Nanobody mutations against Helicobacter DNA polymerase III subunit epsilon

The nanobody covers a surface of Helicobacter DNA polymerase III subunit epsilon made up of a short helix, an acidic strand and their neighbouring loops and helices. All structures and outcomes here are model predictions, untested by experiment.

Target sequence: MAQAHHHIFKRLYENPISKEEFFGFLETLKNTESQESPQTQIELLKAKGFPLYEDNDCFGLQTKNTSLHKQKFCFVDIETTGTRPKEAQIIEIGAILYQDGKILDRFDELIFAPFVPEIITQITQITTDMLTNARQAHQVLREFKEFLGDSVFVAHNVGFDYSFVSYAMESEHLGELLNPKLCTIDLARRTILSKRYSLQYLNEFLGINTSIAHRAYADALTALEIFKISTLCLPHYITTTQDLIDFSKHSESKIKLR

Starting nanobody, the first lead: QVQLQESGGGLVQAGGSLRLSCAASGTTFSTNPNGWYRQAPGKEREFVATIFRNGGIRYADSVKGRFTISRDNAKNTVYLQMNSLKPEDTAVYYCAVIESERGSTKHYTVYWGQGTQVTVSS

Co-folded model of the target and the binder:
């Protein structure tokens, strides 16, 4: 079933609409579970990172009104005890807030876990002993939510990281993520000629040579460097955040030539 | 295809030493996490030692100070030097390598060797 925020996104994607029309639209969403006033619905959307644009006259999508160099991008990588959010947990979050060619801030945190499977330790070098005194998930996730804000959530294979973080946040009563997202694999496939698009392969192929400070943070930094290379190869008509997101998806580019 | 070939097992008296070797083809030990596990009869397979791609080393508590893991990148071979052997070290010893698409926990495969028997007599 589609959720109310999917219908709101679809409506605003087509064109900006007047405040009166948008409030009326929010009132008439019959398939929504919302009991909130239109103003409260808007505040909740913004708090969850939904890309809501507002000026004196209308509402629209912020990503359609933001140039690439003005857009805040949050490059995220996580380490987990397994591959499925319902059966595993996040044990490390690394992230970088990036805007206008500058790194604005860094996030690099371990999360408490009672046990780390040995295979995970062999992959990550994160041990159970390292995590038994680490900060609790609620505290770290709340801080990460503030760090992320309304930025674009960027990751290498973003579906994994985004869904895992969104599930973890909802489990901690912090609400789901509604941020726009961008996959550096999808973008790299449209901008970089390569045999493979895994993070490690591109790191070596492109000569990025990321330092080994921390596992998740190092991978987030690698994704940022891949992104920077991709943006050097964009068609000149990719100018807004939404243009970039659409371009990365192959079949949903707003600027299709047919 | 990944293949791991262990060698160096055998029968030894308590207090003795053995050196296990694991040669790999179809994968690279210098870029993929690898190490040793063991399985005694009637018990679960347990971790023994690992060497990370950056050269960091981790041992099970039961073998610290007695076992030494090392790697020869040119030969694509990992070794386990086992000293001061005890009857409780008797087990089949397995070499393992972990391949992951991103060097992270998202997608990985564990490949195992066939095992080599180590028997420590009292």
């Amino acid at each position: 079933m589609a959720q109310a925020h999917h219908h709101i996104f679809k409506r605003l994607y087509e064109n900006p609409i007047s405040k009166e029309e948008f409030f009326g639209f929010l009132e008439t969403l019959k398939n929504t579970e919302s009991q909130e006033s239109p103003q409260t619905q808007i505040e909740l959307l913004k708090a969850k990172g939904f890309p809501l644009y507002e000026d004196n006259d209308c509402f629209g999508l912020q990503t359609k009104n933001t140039s690439l160099h003005k857009q805040k991008f949050c490059f995220v990588d996580i380490e987990t005890t397994g591959t499925r959010p319902k059966e595993a947990q996040i044990i490390e979050i690394g992230a970088i807030l990036y805007q206008d060619g500058k790194i604005l801030d860094r996030f690099d945190e371990l999360i408490f876990a009672p046990f780390v499977p040995e295979i995970i330790t062999q992959i990550t070098q994160i041990t159970t002993d390292m995590l038994t005194n680490a900060r609790q998930a609620h505290q770290v996730l709340r801080e990460f939510k503030e760090f992320l804000g309304d930025s674009v959530f960027v990751a290498h294979n973003v579906g994994f990281d985004y869904s895992f973080v969104s599930y973890a946040m909802e489990s901690e009563h912090l609400g789901e993520l509604l941020n726009p997202k961008l996959c550096t694999i999808d973008l790299a496939r449209r901008t970089i000629l390569s045999k493979r698009y895994s993070l490690q392969y591109l790191n070596e192929f492109l000569g990025i040579n990321t330092s080994i400070a921390h596992r998740a943070y190092a991978d987030a930094l690698t994704a940022l460097e891949i992104f920077k290379i991709s943006t050097l190869c964009l068609p000149h008509y990719i100018t807004t955040t939404q243009d970039l997101i659409d371009f990365s998806k192959h079949s949903e580019s707003k600027i299709k030539l047919r | 295809q990944v293949q791991l070939q262990e060698s160096g097992g055998g029968l030894v008296q308590a207090g003795g030493s053995l050196r296990l070797s694991c040669a790999a083809s179809g994968t690279t030990f210098s870029t993929n996490p690898n190490g040793w596990y063991r399985q005694a009869p009637g018990k679960e397979r347990e971790f023994v030692a690992t060497i990370f791609r950056n050269g960091g080393i981790r041992y099970a508590d039961s073998v610290k100070g007695r076992f030494t893991i090392s790697r020869d990148n040119a030969k694509n071979t990992v070794y386990l030097q086992m000293n001061s052997l005890k009857p409780e070290d008797t087990a089949v010893y397995y070499c393992a390598v972990i391949e992951s698409e991103r060097g992270s926990t998202k997608h990985y495969t564990v490949y195992w060797g066939q095992g080599t028997q180590v028997t420590v007599s009292s």

Numbering runs sequentially along each chain, without an antibody scheme. Mutated residues always belong to the nanobody, and the residues they contact belong to the target.

1. The first candidate changes Arg58 to Asp and Ser104 to Leu. Arg58, in CDR2, forms a salt bridge with target Glu118, while Ser104, in CDR3, grazes Glu79 and Ile123. The pair ranks far worse, with no reliable docking. Asp58 would face a like charge and Leu104 may be too bulky, but the effects cannot be separated.

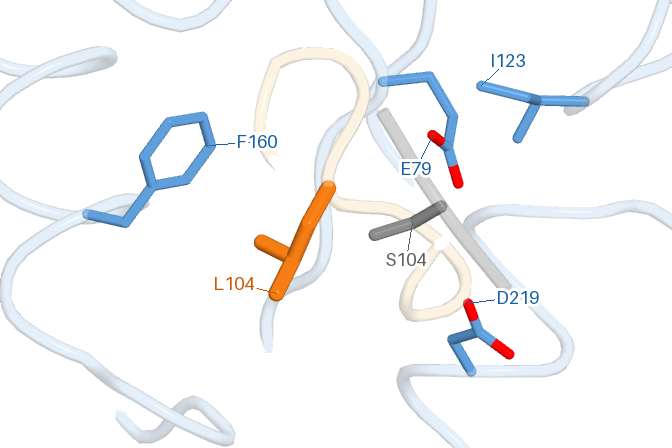
Ser104 to Leu overlaid on the earlier pose near target Glu79 and Ile123, with the old side chain gray, the new one orange and target residues blue. Here and below, any dashes link polar atoms that lie close in one sampled model; the text counts only contacts that most of the models share.

2. Next come Phe52 to Tyr, Arg58 to Gly and Ser104 to Ala. CDR2's Phe52 lies against target Gln122 and Gln125, and the other two sit as before. This candidate ranks worse. Tyr52 hydrogen-bonds to Glu118 and Ala104 changes little, but Gly58 loses contact. A neutral hydrogen bond is probably a poor replacement for the salt bridge.

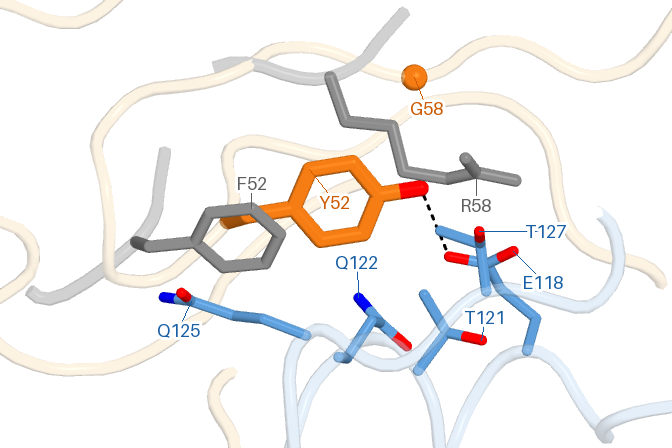
Phe52 to Tyr and Arg58 to Gly near target Glu118, Thr121 and Gln122.

3. Within CDR3, Arg102 goes to Asn and His107 to Tyr. Arg102 pairs with target Asp77 and touches His156 and Leu199, whereas His107 has no stable partner. The result ranks better and becomes the current lead. Asn102 only brushes the target, while Tyr107 hydrogen-bonds to Asn157. The tyrosine's longer reach may explain the gain, though neither mutation is tried alone.

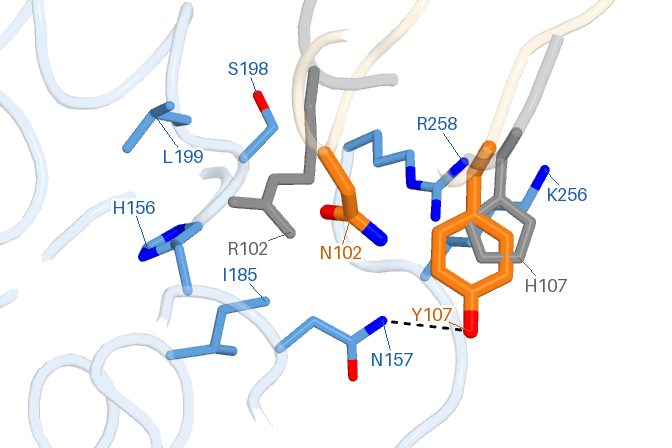
Arg102 to Asn and His107 to Tyr near target His156, Asn157 and Leu199.

4. This candidate takes Phe52 to His and Thr105 to Ser. Phe52 rests on target Gln122 and Gln125, and CDR3's Thr105 hydrogen-bonds to Glu79 and Thr80 and touches Ile120. It ranks better, and both mutations are kept. His52 adds hydrogen bonds to Gln125 and the Gln122 backbone, while Ser105 still holds Glu79 and the Thr80 backbone. A polar ring plausibly suits these glutamines, and the threonine methyl appears dispensable.

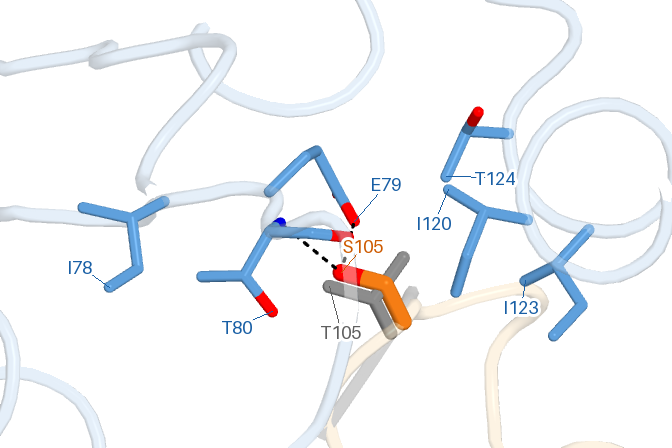
Thr105 to Ser beside target Glu79, Thr80 and Ile120.

5. Thr50 to Asp is paired with Ser105 to Pro. CDR2's Thr50 hydrogen-bonds to target Glu118 and Gln122, and Ser105 to Glu79 and Thr80. The ranking is far worse, and no dependable pose emerges. Asp50 likely repels Glu118, and proline has neither a hydroxyl nor a backbone NH to donate.

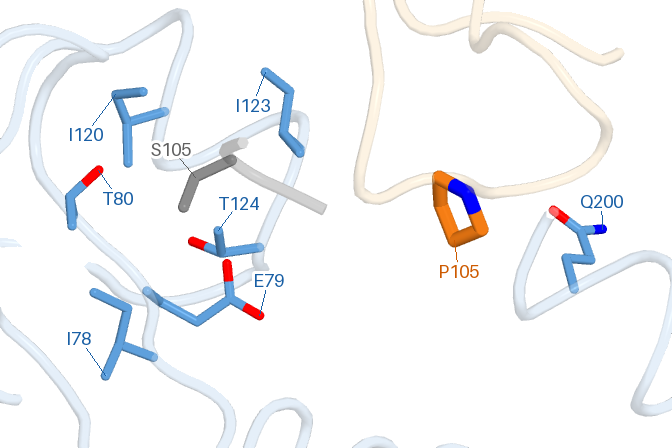
Ser105 to Pro overlaid on the earlier pose near target Glu79 and Thr80.

6. The mutations are His52 to Ile, Asn54 to Ser and Asn102 back to Arg. His52 bonds to target Gln122 and Gln125, CDR2's Asn54 skims Gln125, and Asn102 now rests on Leu199 and Gln200. Together they rank better and form the new lead. Ile52 sits against Thr121 and Gln122, and Ser54 hydrogen-bonds to Gln125 through side chain and backbone. Arg102 finds different partners this time, forming a salt bridge with Asp219 and hydrogen bonds with Gln200 and Thr210. The backbones of nanobody Asn34 and Ile51 also engage Gln122, so the gain may be shared between a closer fit on the helix and the new charge pair.

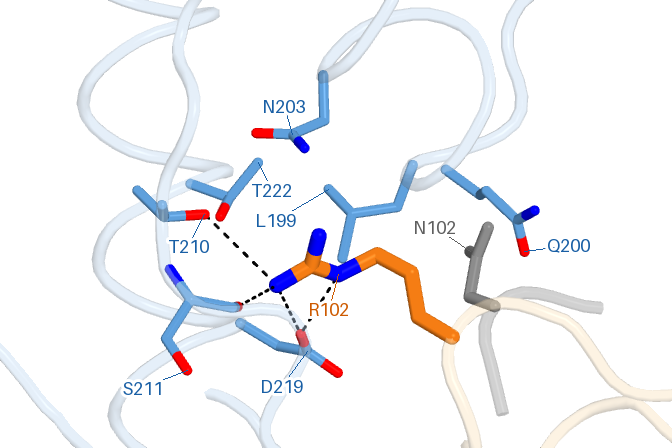
Asn102 to Arg among target Leu199, Gln200, Thr210 and Asp219.

7. Arg53 changes to Lys and Lys106 to Tyr. Arg53, in CDR2, bonds backbone to backbone with target Gln122 and touches Gln125. Lys106, in CDR3, bridges Asp77 and Asp161 beside Phe160. The candidate ranks worse. Lys53 loses contact, and Tyr106 lies against Thr83 and Phe160 without the salt bridges. Aromatic packing seems not to make up for the lost charge.

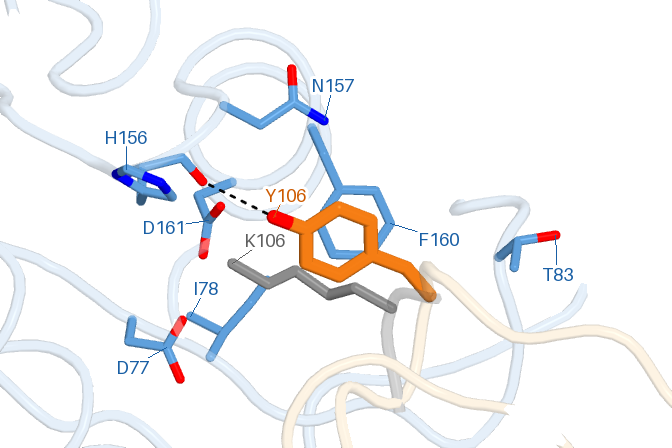
Lys106 to Tyr near target Asp77, Thr83, Phe160 and Asp161.

8. Arg102 to Lys and Lys106 to Pro alter the residues paired with target Asp219 and with Asp77 and Asp161, respectively. A worse ranking follows, and the nanobody shifts. Lys102 merely grazes Leu199, and Pro106 meets Gly82, Thr83 and Phe160. The salt bridges vanish at both positions, suggesting that charge alone at 102 cannot replace arginine's reach and hydrogen bonding.

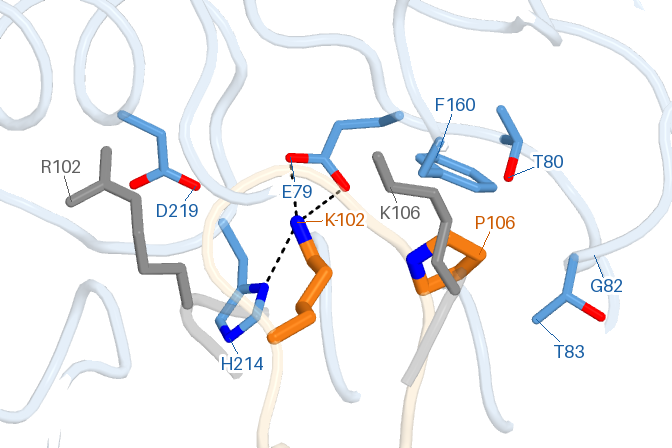
Arg102 to Lys and Lys106 to Pro near target Thr83, Phe160 and Asp219, with the old binder overlaid on the new pose.

9. Here Ser54 goes to Phe and Ser105 to Pro. The first serine hydrogen-bonds to target Gln125, the second to Glu79 and Thr80. This ranks worse. Phe54 touches Gln125, Ile212 and His214, and Pro105 touches Glu79 and Thr80, but neither keeps its hydrogen bonds, which is the likely cost. Since this proline variant still docks, Asp50 may have contributed to the larger drop in candidate 5.

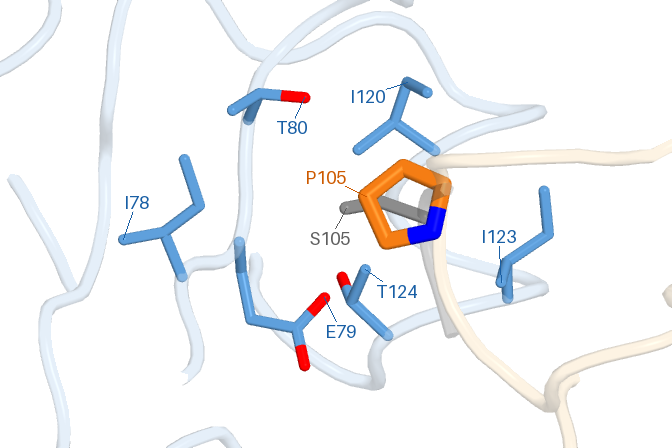
Ser105 to Pro beside target Glu79 and Thr80.

10. CDR3 receives Ile98 to Trp, Gly103 to His and Val110 to Trp. Ile98 lies on target Ile119, Gln122 and Ile123, Val110 on Ile119, and Gly103 lightly touches Glu79, Ile123 and Thr124. The combination ranks far worse and cannot be placed with confidence. Every side chain grows, so crowding against the helix is a reasonable guess.

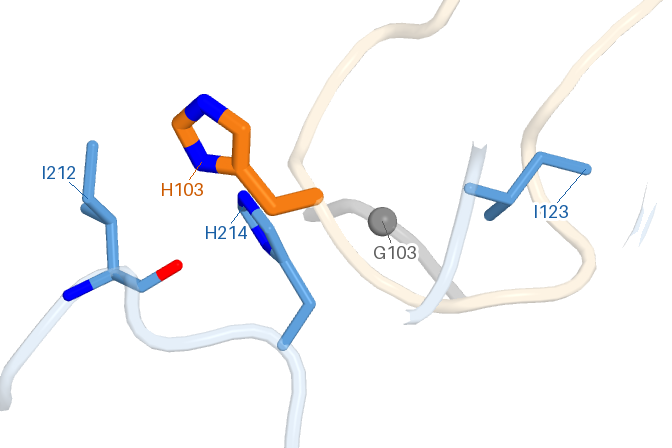
Gly103 to His overlaid on the earlier pose near target Ile123, Ile212 and His214.

11. Ile52 to Leu and Ser54 to Asn change the residues on target Thr121 and Gln122 and on Gln125, respectively. The candidate ranks worse. Asn54 keeps the hydrogen bonds to Gln125, but Leu52 loses Thr121. Elsewhere, nanobody Asn34 releases Gln122 and Thr50 loses its bond to Glu118. Small changes in shape may be enough to unseat CDR2.

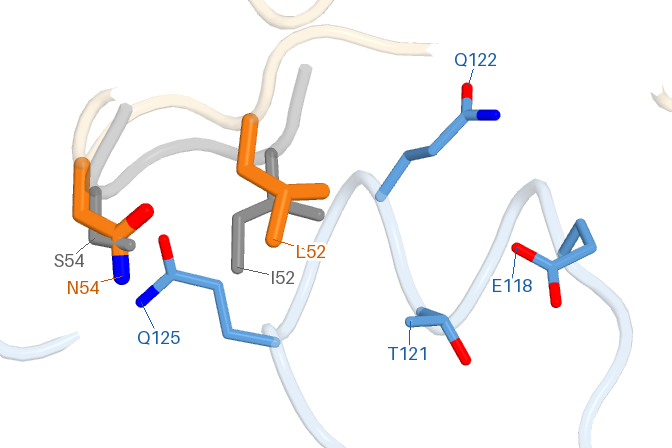
Ile52 to Leu and Ser54 to Asn near target Thr121, Gln122 and Gln125.

12. Arg53 goes to Asp and Arg102 to Leu. The former contacts target Gln122 and Gln125, the latter Leu199, Gln200, Thr210 and Asp219. Again the ranking is worse. Leu102 keeps only the packing on Leu199 and Gln200, Asp53 loses contact, and nanobody Ile51 and Ser54 give up their hydrogen bonds. Polar losses in both loops probably contribute.

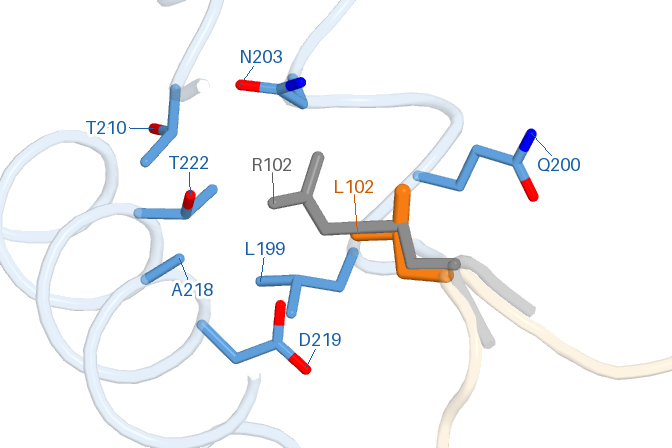
Arg102 to Leu near target Leu199, Gln200 and Asp219.

13. This candidate combines Pro33 to Ala, Asn34 to Arg and Ser105 to Asn. In CDR1, Pro33 leans on target Gln122 and the Asn34 backbone bonds to it, while Ser105 holds Glu79 and Thr80. It ranks far worse, without a trustworthy pose. Reshaping CDR1 or enlarging residue 105 could be responsible, but no contacts are available to decide.

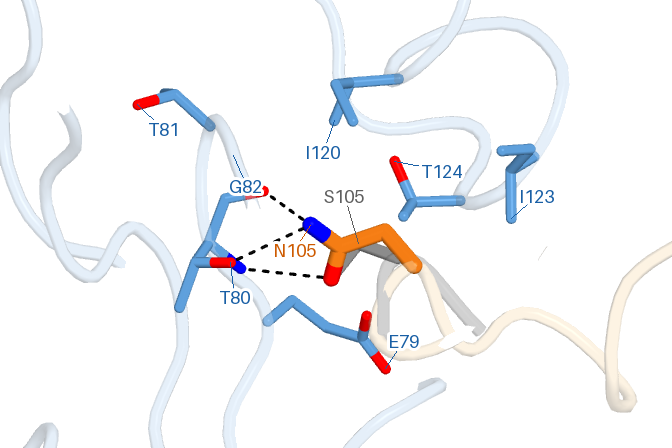
Ser105 to Asn near target Glu79, Thr80 and Ile120.

14. Gly103 to Thr accompanies Tyr108 to Gly. Gly103 scarcely meets the target, whereas CDR3's Tyr108 covers Ile119, Ile120 and Ile123. The pair ranks worse. Neither new residue holds a contact, the pose moves, and nanobody Arg102 leaves Leu199 and Gln200. Uncovering the hydrophobic patch is a likely cause.

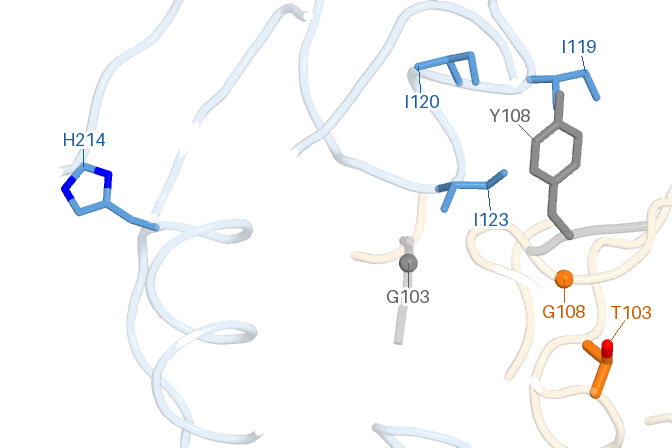
Tyr108 to Gly and Gly103 to Thr near target Ile119, Ile120 and Ile123.

15. Arg58 changes to Ile and Tyr108 to Val. Arg58 pairs with target Glu118 and touches Thr121, and Tyr108 spans the isoleucine patch. The outcome ranks far worse, with docking uncertain. Ile58 cannot form a salt bridge, and Val108 is presumably too short to replace the ring.

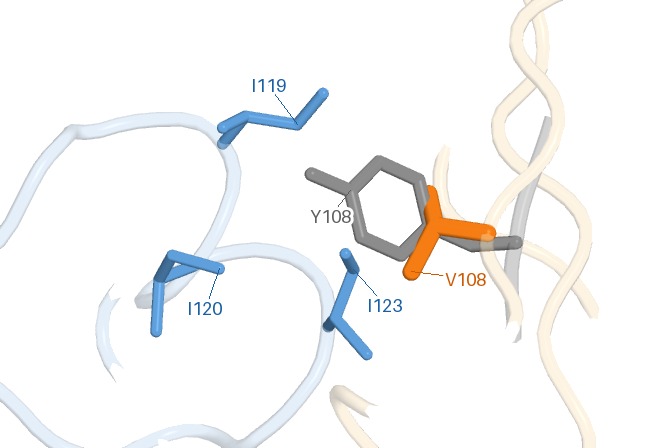
Tyr108 to Val overlaid on the earlier pose near target Ile119, Ile120 and Ile123.

16. Ser105 goes to Lys and Lys106 to His. Ser105 bonds to target Glu79 and Thr80, and Lys106 to Asp77 and Asp161. This candidate ranks worse. Lys105 forms salt bridges with Asp77, Glu79 and Asp219, but His106 keeps only Phe160, and nanobody Glu101 and Arg102 lose contacts. Where the charge sits appears to matter, since the new pairs do not offset these losses.

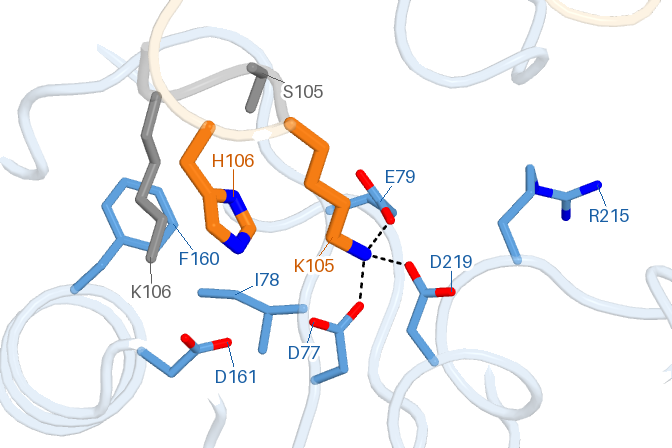
Ser105 to Lys and Lys106 to His near target Asp77, Glu79, Asp161 and Asp219, with the old binder overlaid on the new pose.

17. The mutations are Ile51 to Leu, Ile52 to Ser and Arg102 to Phe. The Ile51 backbone bonds to target Gln122, Ile52 lies on Thr121 and Gln122, and Arg102 reaches Asp219. The set ranks worse. Leu51 and Ser52 make only glancing contact, and Phe102 moves to Ile185 and Ser198. A looser CDR2 and the missing salt bridge may both count against it.

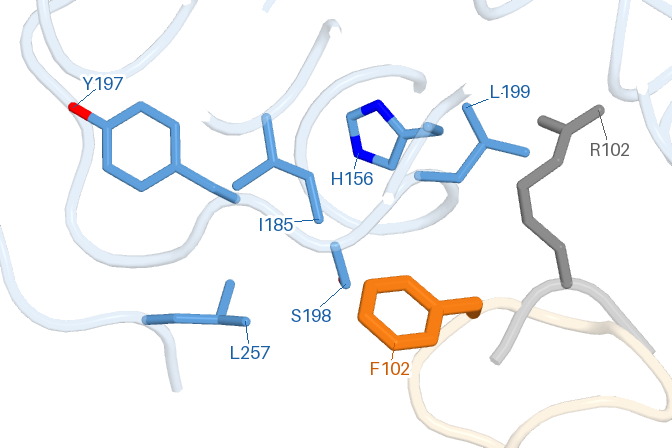
Arg102 to Phe near target Ile185, Ser198 and Leu199, with the old binder overlaid on the new pose.

Candidate 6 is the best design overall, ranking far better than the start with a confidently predicted interface. It carries Phe52 to Ile, Asn54 to Ser, Thr105 to Ser and His107 to Tyr, with Arg102 restored.

Final nanobody: QVQLQESGGGLVQAGGSLRLSCAASGTTFSTNPNGWYRQAPGKEREFVATIIRSGGIRYADSVKGRFTISRDNAKNTVYLQMNSLKPEDTAVYYCAVIESERGSSKYYTVYWGQGTQVTVSS

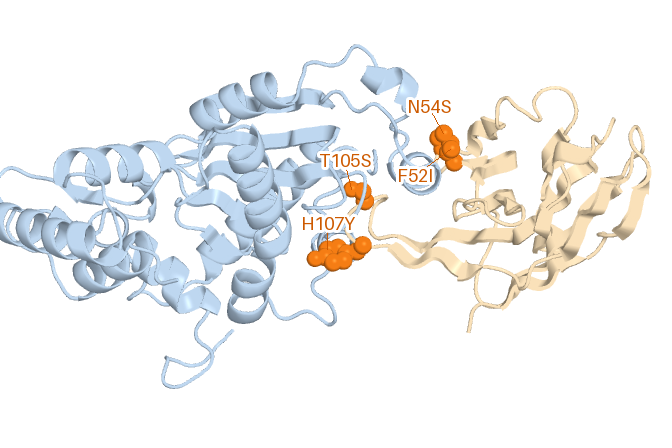
The final complex, with the target pale blue, the nanobody pale orange and side chains that differ from the start as orange spheres.

The predictions favor a binder that grips the target helix from Glu118 to Ile123 while CDR3 reaches the acidic residues nearby. On the helix, they favor nanobody Arg58 and Thr50 facing Glu118, Ile52 against Thr121 and Gln122, and an undisturbed backbone at 34, 51 and 53 bonding to Gln122. Ser54 suits the adjoining Gln125. The target's isoleucine patch is best covered by aromatic Tyr108 with the moderately sized Ile98 and Val110.

In the acidic region, the favored partners are a small hydroxyl at nanobody position 105 for Glu79 and Thr80, Lys106 for Asp77 and Asp161, and Tyr107 for Asn157. Arg102 is favored when it can reach Asp219, although an earlier lead improved without it. Because mutations always come in groups, these preferences are inferences. The predictions argue against acidic residues facing Glu118, bulk at 98, 103 and 110, a smaller residue at 108, proline at 105, and any replacement tried for Lys106.